# Mutating a minibinder against an Asgard PIG-L family deacetylase

The target was a PIG-L family deacetylase from the Asgard group.

Target sequence: MSQKKNKPLTIVSVFAHPDDEAGVIGTMANHSDRGDSVHGIFLTKGENASSLCCTPEEIIEIRTNHARKIEKILDVEYRLLDLPDSGVFPSVENAKKLAAVFKELKPDIIITWTQAISLGVGHPDHRYTHSITLDAISYARYKNPEDEFSPHREPVGLYTNYFLNDTNNHQPFFIDVSNQFDKIMAVLDVYLEAYGNWPVKKFVQNQLQQFGRMAGVKYAEAFNKLLWRTAQTYLY

Starting binder sequence: HAFDRIPESAINKFIDEVLEEYPGASFIAVIYFRFDGRRFIAIIFRYENDDGDYWYFFYIFDLDDPDDLDLLDN

Modelled complex:
Amino acid sequence: MSQKKNKPLTIVSVFAHPDDEAGVIGTMANHSDRGDSVHGIFLTKGENASSLCCTPEEIIEIRTNHARKIEKILDVEYRLLDLPDSGVFPSVENAKKLAAVFKELKPDIIITWTQAISLGVGHPDHRYTHSITLDAISYARYKNPEDEFSPHREPVGLYTNYFLNDTNNHQPFFIDVSNQFDKIMAVLDVYLEAYGNWPVKKFVQNQLQQFGRMAGVKYAEAFNKLLWRTAQTYLY
Amino acid sequence: HAFDRIPESAINKFIDEVLEEYPGASFIAVIYFRFDGRRFIAIIFRYENDDGDYWYFFYIFDLDDPDDLDLLDN
Repeated sequence: MSQKKNKPLTIVSVFAHPDDEAGVIGTMANHSDRGDSVHGIFLTKGENASSLCCTPEEIIEIRTNHARKIEKILDVEYRLLDLPDSGVFPSVENAKKLAAVFKELKPDIIITWTQAISLGVGHPDHRYTHSITLDAISYARYKNPEDEFSPHREPVGLYTNYFLNDTNNHQPFFIDVSNQFDKIMAVLDVYLEAYGNWPVKKFVQNQLQQFGRMAGVKYAEAFNKLLWRTAQTYLY
Repeated sequence: HAFDRIPESAINKFIDEVLEEYPGASFIAVIYFRFDGRRFIAIIFRYENDDGDYWYFFYIFDLDDPDDLDLLDN
């Protein structure tokens, strides 16, 4: 059965805190530039950011303003949910809250945090975001009297960001983002307005270059591909 | 032939140069791995600010590419 090429897709990212999406910004921009509907969901508002010297209420305002600026840069829609920062945990309630968002948006592709253990223990909110996202994909297939949305039963592709040290037997899935470098740096500038001069832009540029060298392009972002949206006929 | 040309002292020199450039950074690990039939080394660091926020960064060298070996040897 042939599908019409260039049909717009709905792409939804799910991360814990604003700025977690740093490693997937170029991919989001590629999809937006192609005319896909791109949504960034953050489970928290990032209100416990330790680099900011403000109250949680003031940090929420700052992060909300960042999201609005980034939406304009990327032509995407951001949504900051209300799970508590440093209090994200897998529960039926939290998964059904996210499932309602999936029923509303009907994503074709979801991007979330990798389950892989990084080179330290990592933030618990990150790995719990992975668990909640997987549960939410499942719960989104069912009617829930506590939300108004119809079930989402269409196939969903699932990707996560990629950590180098956890996939020696995996093949990372690279996305060429060479044409998105300026947008990536512009998004980082928005987040850095509140932080002063630390070298995150240099680190992100370096990561893009290192993955680019592996992928044979100037700049690349890397993913784990966990669920395939469609079957393939051939292995090449 | 690529492994015969990577002395421990060259790796340590590269680490020292990165740590000099980024005073807030720490060396974390050297990882050898294969991708697409090629051999790589990754040298991994973590930058930490005064508030305890951190960011990992790394340098990857293709051990089957003489130009990359020259970068590591210098």

All structures and binding outcomes described here were predicted by computation, and none was measured.

## 1. Tyr32 to Asp and Ile44 to Val

Tyr32, on the binder's first strand, only grazed target Asn168, while Ile44, on the second strand, rested against target Leu119. The mutant with Asp and Val at these positions ranked about level with the starting design, which remained the current lead.

Asp32 still grazed Asn168, and Val44 still reached Leu119. Valine is one carbon smaller than isoleucine but similarly branched and nonpolar, which was probably enough to preserve the contact.

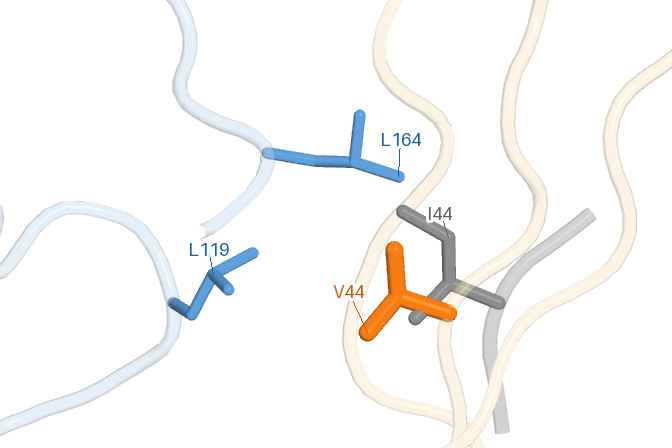
Ile44 to Val near target Leu119 and Leu164, with the old side chain in gray, the new one in orange and target residues in blue. In every panel, a dashed line is a polar contact in that particular model; the text follows the consensus of the predictions, so the two can differ.

## 2. Ile31 to His and Phe35 to Tyr

Both mutations fell on the binder's first strand, where Ile31 met target Asn165 and Phe35 lay against target Pro172, Phe174 and Met214. The pair was predicted to be harmless, but brought no gain and was not kept.

His31 touched target Asp166 instead, and Tyr35 had the same partners as Phe35. Tyrosine retains the aromatic ring, and this largely nonpolar patch apparently had room for its hydroxyl.

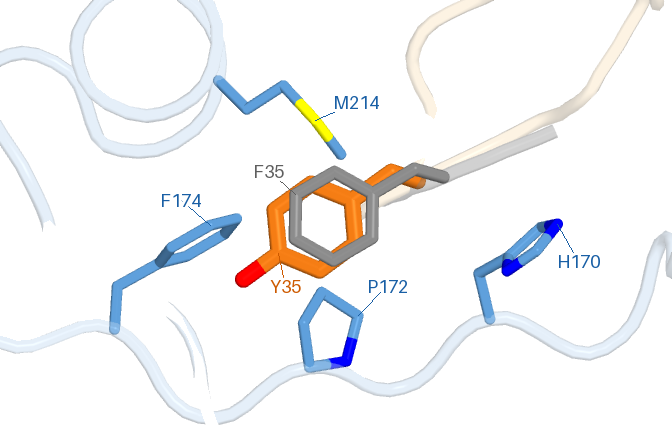
Phe35 to Tyr beside target His170, Pro172, Phe174 and Met214.

## 3. Phe35 to Tyr and Tyr56 to His

This mutant changed Phe35, on the patch around target Phe174, along with Tyr56, a third-strand residue touching target Leu119. It ranked neither higher nor lower to any real degree, and the current lead stood.

Tyr35 held its patch. His56 left Leu119 and merely brushed target Ser118, and binder Tyr47 lost contact with target Trp198. Neither lost contact seemed essential in this design.

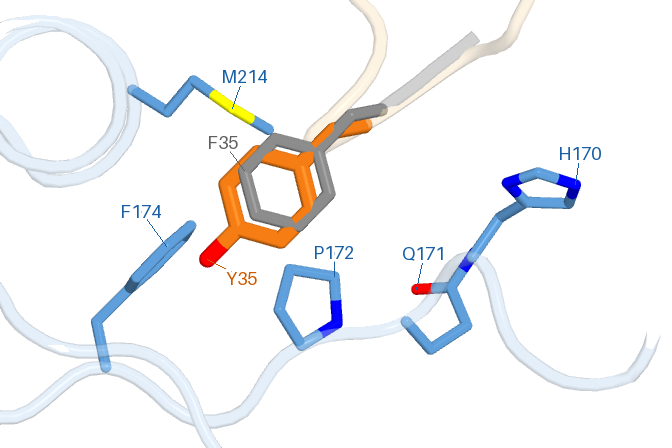
Phe35 to Tyr with target His170, Gln171, Pro172, Phe174 and Met214.

## 4. Phe33 to Gly and Ile44 to Val

First-strand Phe33 lay against target Leu164 and Met214, and Ile44 against target Leu119. Shrinking both was expected neither to help nor to hurt, so the mutations were dropped.

Val44 kept its partner, but Gly33 made no lasting contact. Removing a whole ring from a nonpolar surface usually carries a cost, and the contacts did not explain why none appeared.

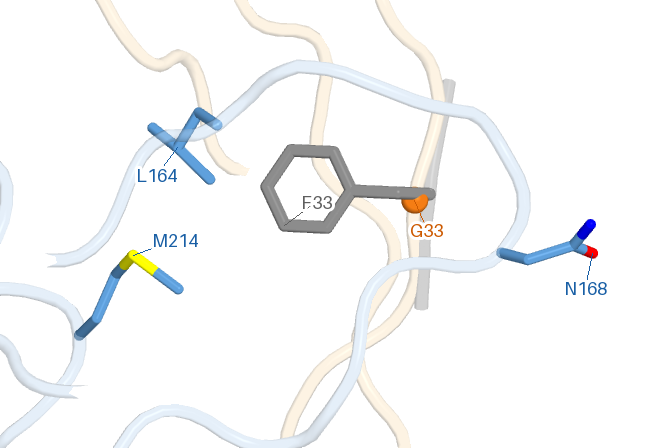
Phe33 to Gly near target Leu164, Asn168 and Met214.

## 5. Ile31 to Val and Phe57 to Ile

In the current lead, Ile31 touched target Asn165, and third-strand Phe57 leaned on target Phe203. With smaller branched residues at both sites, the ranking was essentially unchanged and the lead stayed.

Val31 met target Asp166, and Ile57 still touched Phe203, suggesting that a nonpolar side chain could serve there without a ring. Binder Arg38 gained a hydrogen bond to the backbone of target Met214, while binder Trp55 lost target Ala22.

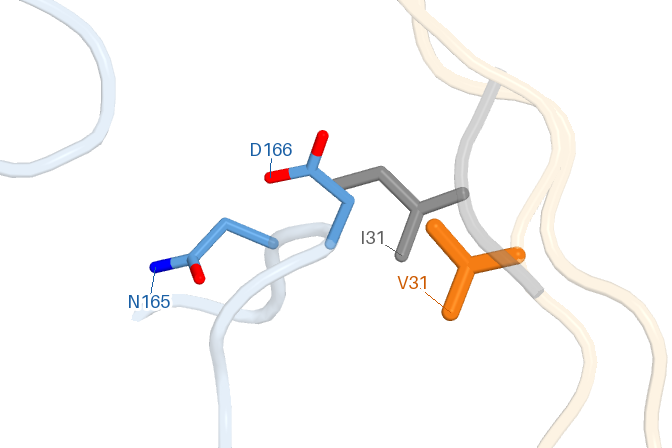
Ile31 to Val beside target Asn165 and Asp166.

## 6. Tyr47 to Val and Phe58 to Trp

Second-strand Tyr47 contacted target Trp198, Pro199 and Phe203. Third-strand Phe58 sat among target Leu164, Gln207, Gln210 and Phe211, with a backbone hydrogen bond to Asn206. The mutant was expected to bind about as strongly as the current lead and was set aside.

Trp58 kept those contacts and added target Phe163, whereas Val47 gave up Pro199. Several other binder residues gained or lost partners too, so the effects may have cancelled.

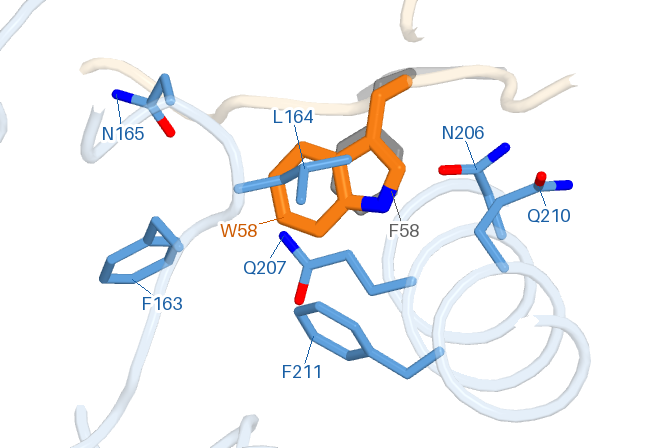
Phe58 to Trp amid target residues including Phe163, Leu164, Gln207, Gln210 and Phe211.

## 7. Tyr32 to Phe and Tyr59 to Phe

Each mutation removed a hydroxyl, one from Tyr32, which skimmed target Asn168, and one from third-strand Tyr59, which skimmed target Asn206 and Gln210. Together they were predicted to be neutral and were not carried forward.

Phe32 had no stable partner, and Phe59 kept the same light contacts. Some packing elsewhere was lost, but the hydroxyls themselves had probably contributed little.

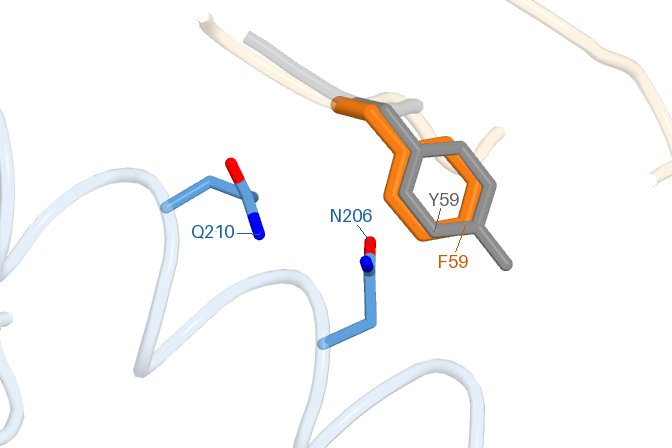
Tyr59 to Phe next to target Asn206 and Gln210.

## 8. Ile31 to Ser and Ala42 to Leu

Binder Ile31 touched target Asn165, and the small Ala42, on the second strand, touched target Leu164. This mutant ranked alongside the current lead without replacing it.

Ser31 made no persistent contact. Leu42 met Leu164 while binder Phe33 lost it, so the added bulk may simply have traded one nonpolar contact for another.

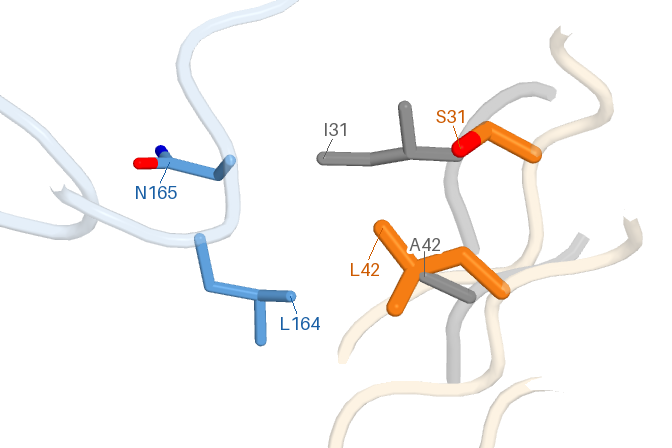
Ala42 to Leu and Ile31 to Ser with target Leu164 and Asn165.

## 9. Phe35 to Tyr and Tyr47 to Met

Binder Phe35 covered target Pro172, Phe174 and Met214, and binder Tyr47 covered target Trp198, Pro199 and Phe203. Mutating both was predicted to be neither helpful nor harmful, leaving the current lead in place.

Tyr35 additionally reached target Gln171. Met47 lost Pro199 but kept both aromatic partners, plausibly because its flexible, sulfur-containing chain fits well against rings.

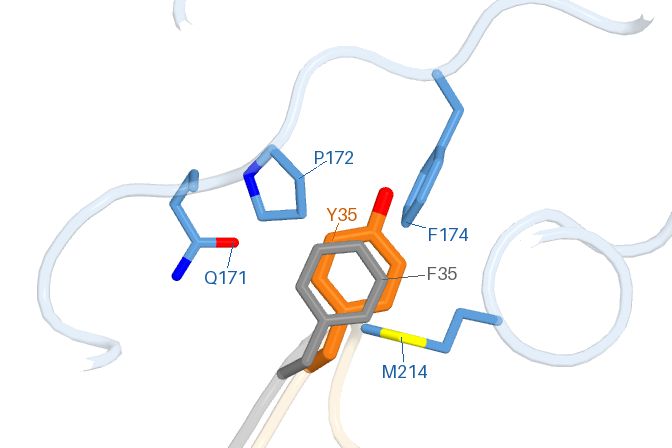
Phe35 to Tyr against target Gln171, Pro172, Phe174 and Met214.

## 10. Glu17 to Lys and Phe35 to Tyr

Glu17, in the binder's first helix, had no consistent target partner, and Phe35 occupied the patch around target Phe174. The mutant ranked much like the current lead and was not adopted.

Lys17 also stayed off the target, probably explaining why the charge reversal mattered little. Tyr35 again added target Gln171 with no evident benefit.

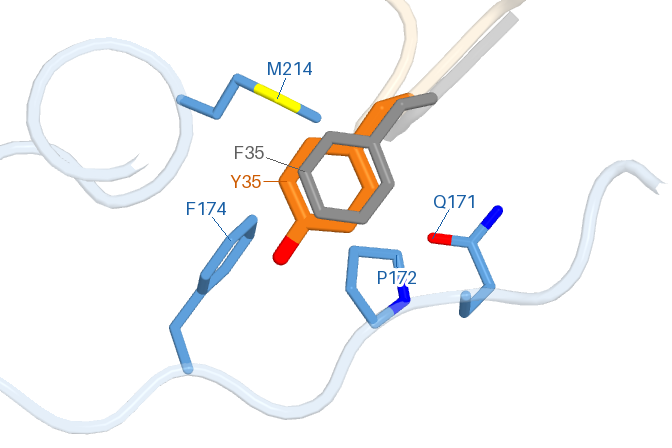
Phe35 to Tyr and the surrounding target Gln171, Pro172, Phe174 and Met214.

## 11. Tyr22 to Trp and Tyr59 to Phe

Tyr22, in a binder loop, rested on target Pro199 and Phe203, while Tyr59 lightly touched target Asn206 and Gln210. The mutant ranked higher and became the current lead, carrying both mutations forward.

Trp22 lay along Lys202, Phe203 and Asn206 of a target helix, and Phe59 settled more closely on Asn206 and Gln210. Binder contacts with target Ser50 and Asn165 were lost. Better coverage of the helix may explain the gain. Phe59 had been neutral in mutant 7, which hinted at a role for the larger tryptophan ring, but neither mutation was tested alone.

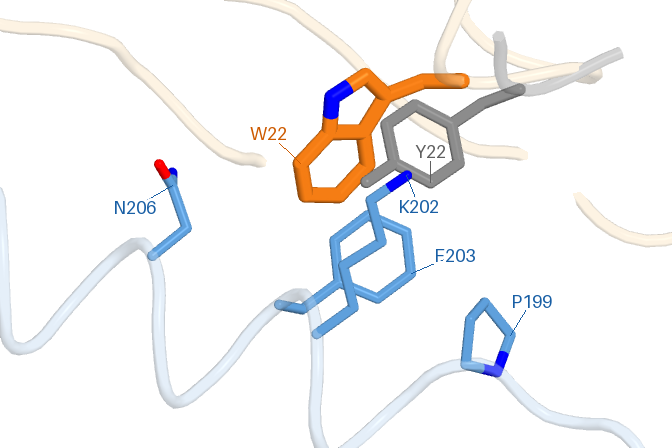
Tyr22 to Trp with target Pro199, Lys202, Phe203 and Asn206.

## 12. Asp51 to Ser and Phe58 to Leu

In the new lead, loop residue Asp51 just brushed target Ser51, and Phe58 nestled against target Leu164, Gln210 and Phe211. The mutant was expected to be a weaker binder and was discarded.

The binder's new Ser51 made only faint contacts. Leu58 kept the backbone hydrogen bond to target Asn206 but no longer reached Phe211, making the loss of ring-to-ring packing a plausible cause.

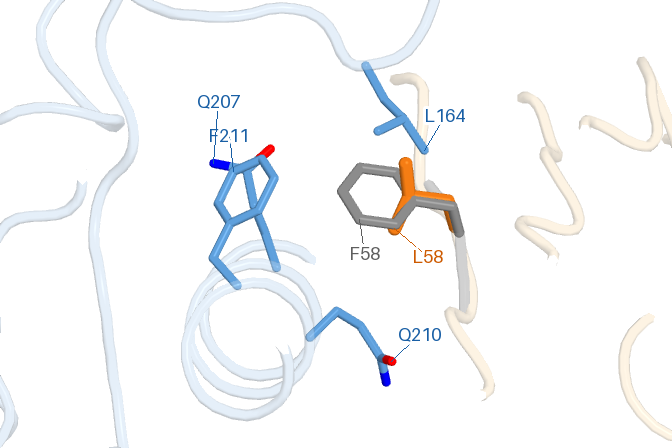
Phe58 to Leu among target Leu164, Gln207, Gln210 and Phe211.

## 13. Phe35 to His and Ile60 to Lys

Binder Phe35 touched target Pro172, Phe174 and Met214. Third-strand Ile60 also touched Met214, as well as target Gln210, to which its backbone was hydrogen bonded. This mutant ranked far lower, and the current lead was retained.

The complex could not be modelled reliably, so the new contacts were unknown. Placing a polar ring and a charge beside Met214 may have spoiled a shared nonpolar patch, though their effects could not be separated.

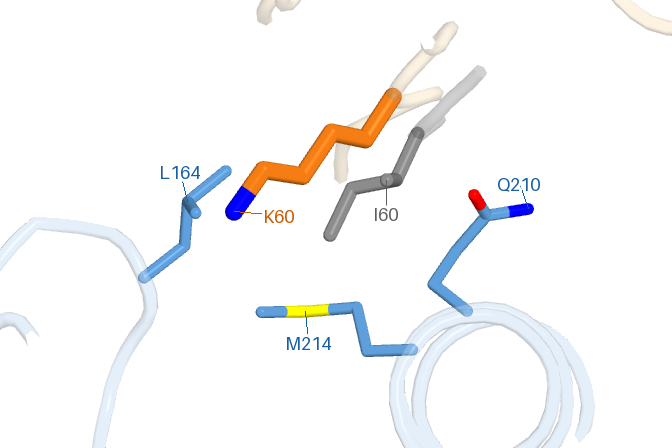
Ile60 to Lys with target Leu164, Gln210 and Met214.

## 14. Phe35 to Trp and Phe58 to His

Two binder rings changed here: Phe35, on target Pro172, Phe174 and Met214, and Phe58, on target Leu164, Gln210 and Phe211. The combination was predicted to be harmful and was not kept.

Both new rings retained those partners, and His58 added target Gln207, so the contacts alone did not explain the drop. Histidine may have been too small and polar for a site that had accepted tryptophan, or Trp35 may have been too bulky.

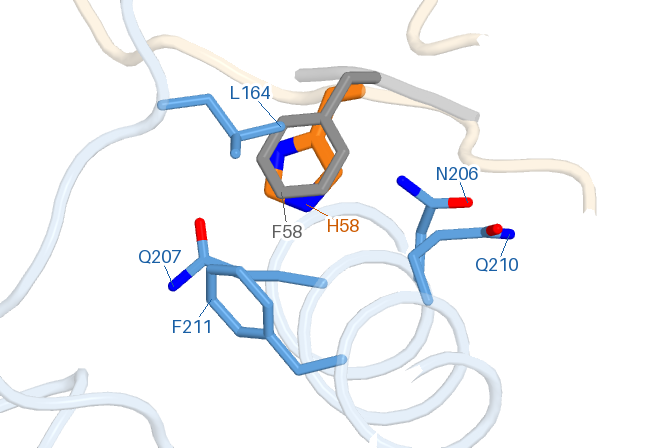
Phe58 to His near target Leu164, Asn206, Gln207, Gln210 and Phe211.

## 15. Glu21 to Gly and Trp22 to His

Glu21, in the binder's first helix, formed a salt bridge and a backbone hydrogen bond with target Lys202. Trp22 spanned target Lys202, Phe203 and Asn206. Replacing both left the ranking about the same, and the current lead stood.

Gly21 lost its contacts, and His22 only grazed Lys202. New packing of binder Asp53 on target Trp198 and binder Trp55 on target Pro199 may have compensated, although other contacts were lost. The result cautioned against treating Trp22 as essential.

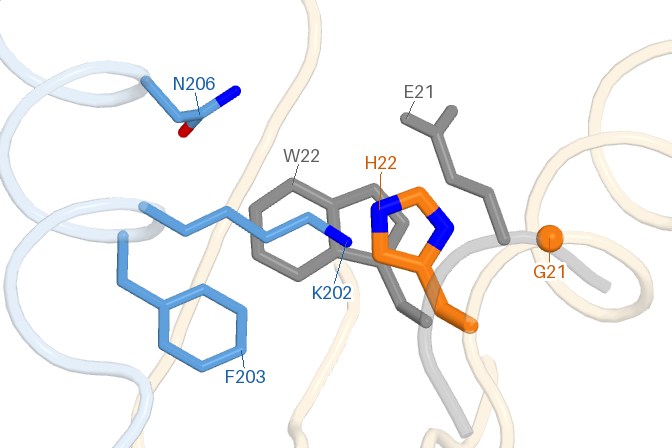
Trp22 to His and Glu21 to Gly beside target Lys202, Phe203 and Asn206.

## 16. Glu21 to Tyr and Phe33 to Gln

Binder Glu21 paired with target Lys202, and binder Phe33 lay on target Leu164 and Met214. These mutations were expected to hurt, and neither was carried forward.

Tyr21 had no lasting contact. Gln33 kept Leu164 and hydrogen bonded to target Tyr162 but lost Met214. Glycine had been tolerated at each position, so lost contacts alone were a poor explanation. The cost may have come from partly burying a polar amide or from accommodating the bulky tyrosine.

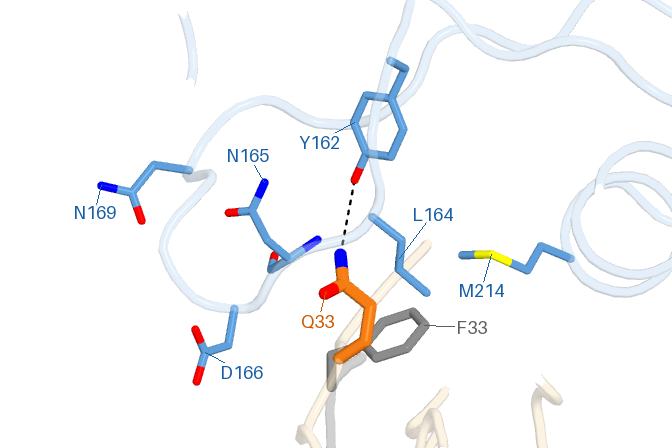
Phe33 to Gln amid target residues including Tyr162, Leu164 and Met214.

## 17. Ala29 to Lys and Phe61 to His

Neither Ala29, on the binder's first strand, nor Phe61, on its third, made regular contact with the target. The mutant was expected to be a stronger binder and took over as the current lead.

Lys29 lay against target Leu119 and formed a salt bridge with target Asp166, while His61 only brushed target Arg213. Lysine's long nonpolar stem and charged tip suited its two neighbours, making it the likelier contributor, though it was not tested separately.

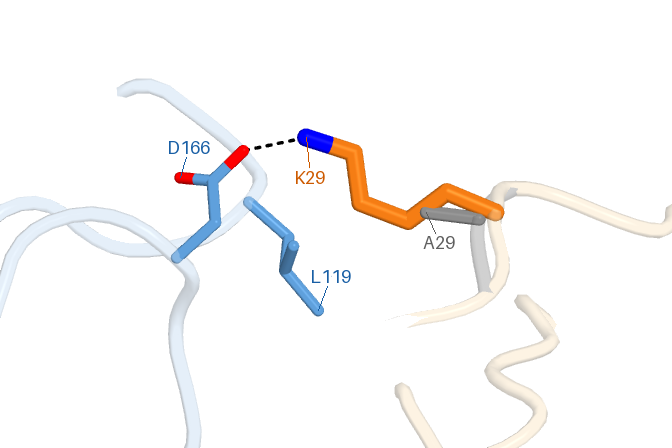
Ala29 to Lys with target Leu119 and Asp166.

## 18. Phe35 to Tyr and Ile44 to Phe

In this lead, Phe35 touched target Gln171, Pro172, Phe174 and Met214, and Ile44 touched target Leu119. The mutant ranked better, and both mutations were kept.

Tyr35 had the same partners, while Phe44 bridged target Leu119 and Leu164. Because earlier mutants with Tyr35 had been neutral, the wider nonpolar reach of Phe44 was the more probable reason, although a joint effect remained possible.

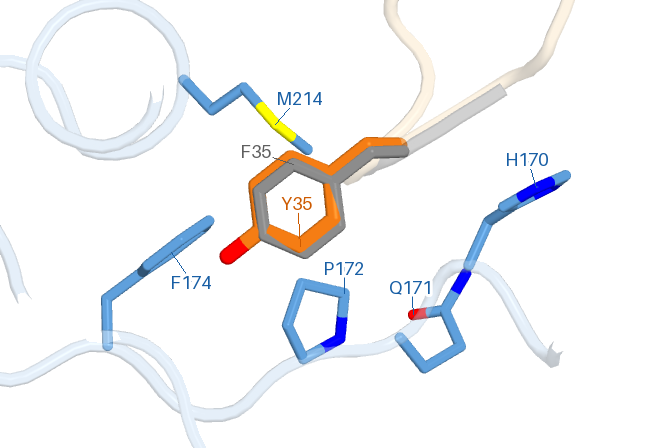
Phe35 to Tyr alongside target His170, Gln171, Pro172, Phe174 and Met214.

## The final design

Mutant 18 was the best design overall and ranked far higher than the start, with a confidently predicted interface. It carried Tyr22 to Trp, Ala29 to Lys, Phe35 to Tyr, Ile44 to Phe, Tyr59 to Phe and Phe61 to His.

Final binder sequence: HAFDRIPESAINKFIDEVLEEWPGASFIKVIYFRYDGRRFIAIFFRYENDDGDYWYFFFIHDLDDPDDLDLLDN

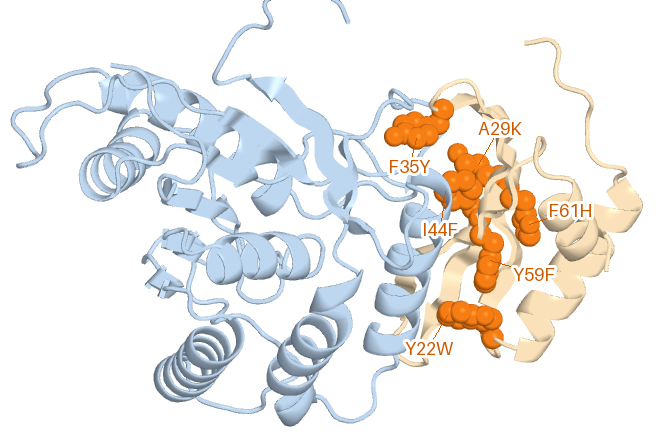
The final complex, with the target in pale blue, the binder in pale orange and side chains that differ from the start as orange spheres.

## What this target wants from a binder

The predictions favored a nonpolar, largely aromatic sheet whose third strand made backbone hydrogen bonds to target Asn206, Gln210 and Arg213. Its core was Phe or Trp at binder position 58 against target Leu164 and Phe211, Ile at 60 against target Met214, and Phe or Tyr at 35 over target Pro172 and Phe174. Binder positions 47, 55 and 57 covered the area around target Phe203, and 47 and 57 accepted smaller nonpolar residues.

The higher-ranking mutants extended this face, always through paired mutations. They placed Trp22 and Phe59 along the target helix, Lys29 within reach of target Asp166, and Phe44 across target Leu119 and Leu164. Changes at binder positions 17, 31 and 32 seemed to matter little.

The predictions disfavored mutants that put smaller or more polar residues into the nonpolar core, namely Leu or His at 58, Gln at 33 and, most strongly, Lys at 60 together with His at 35.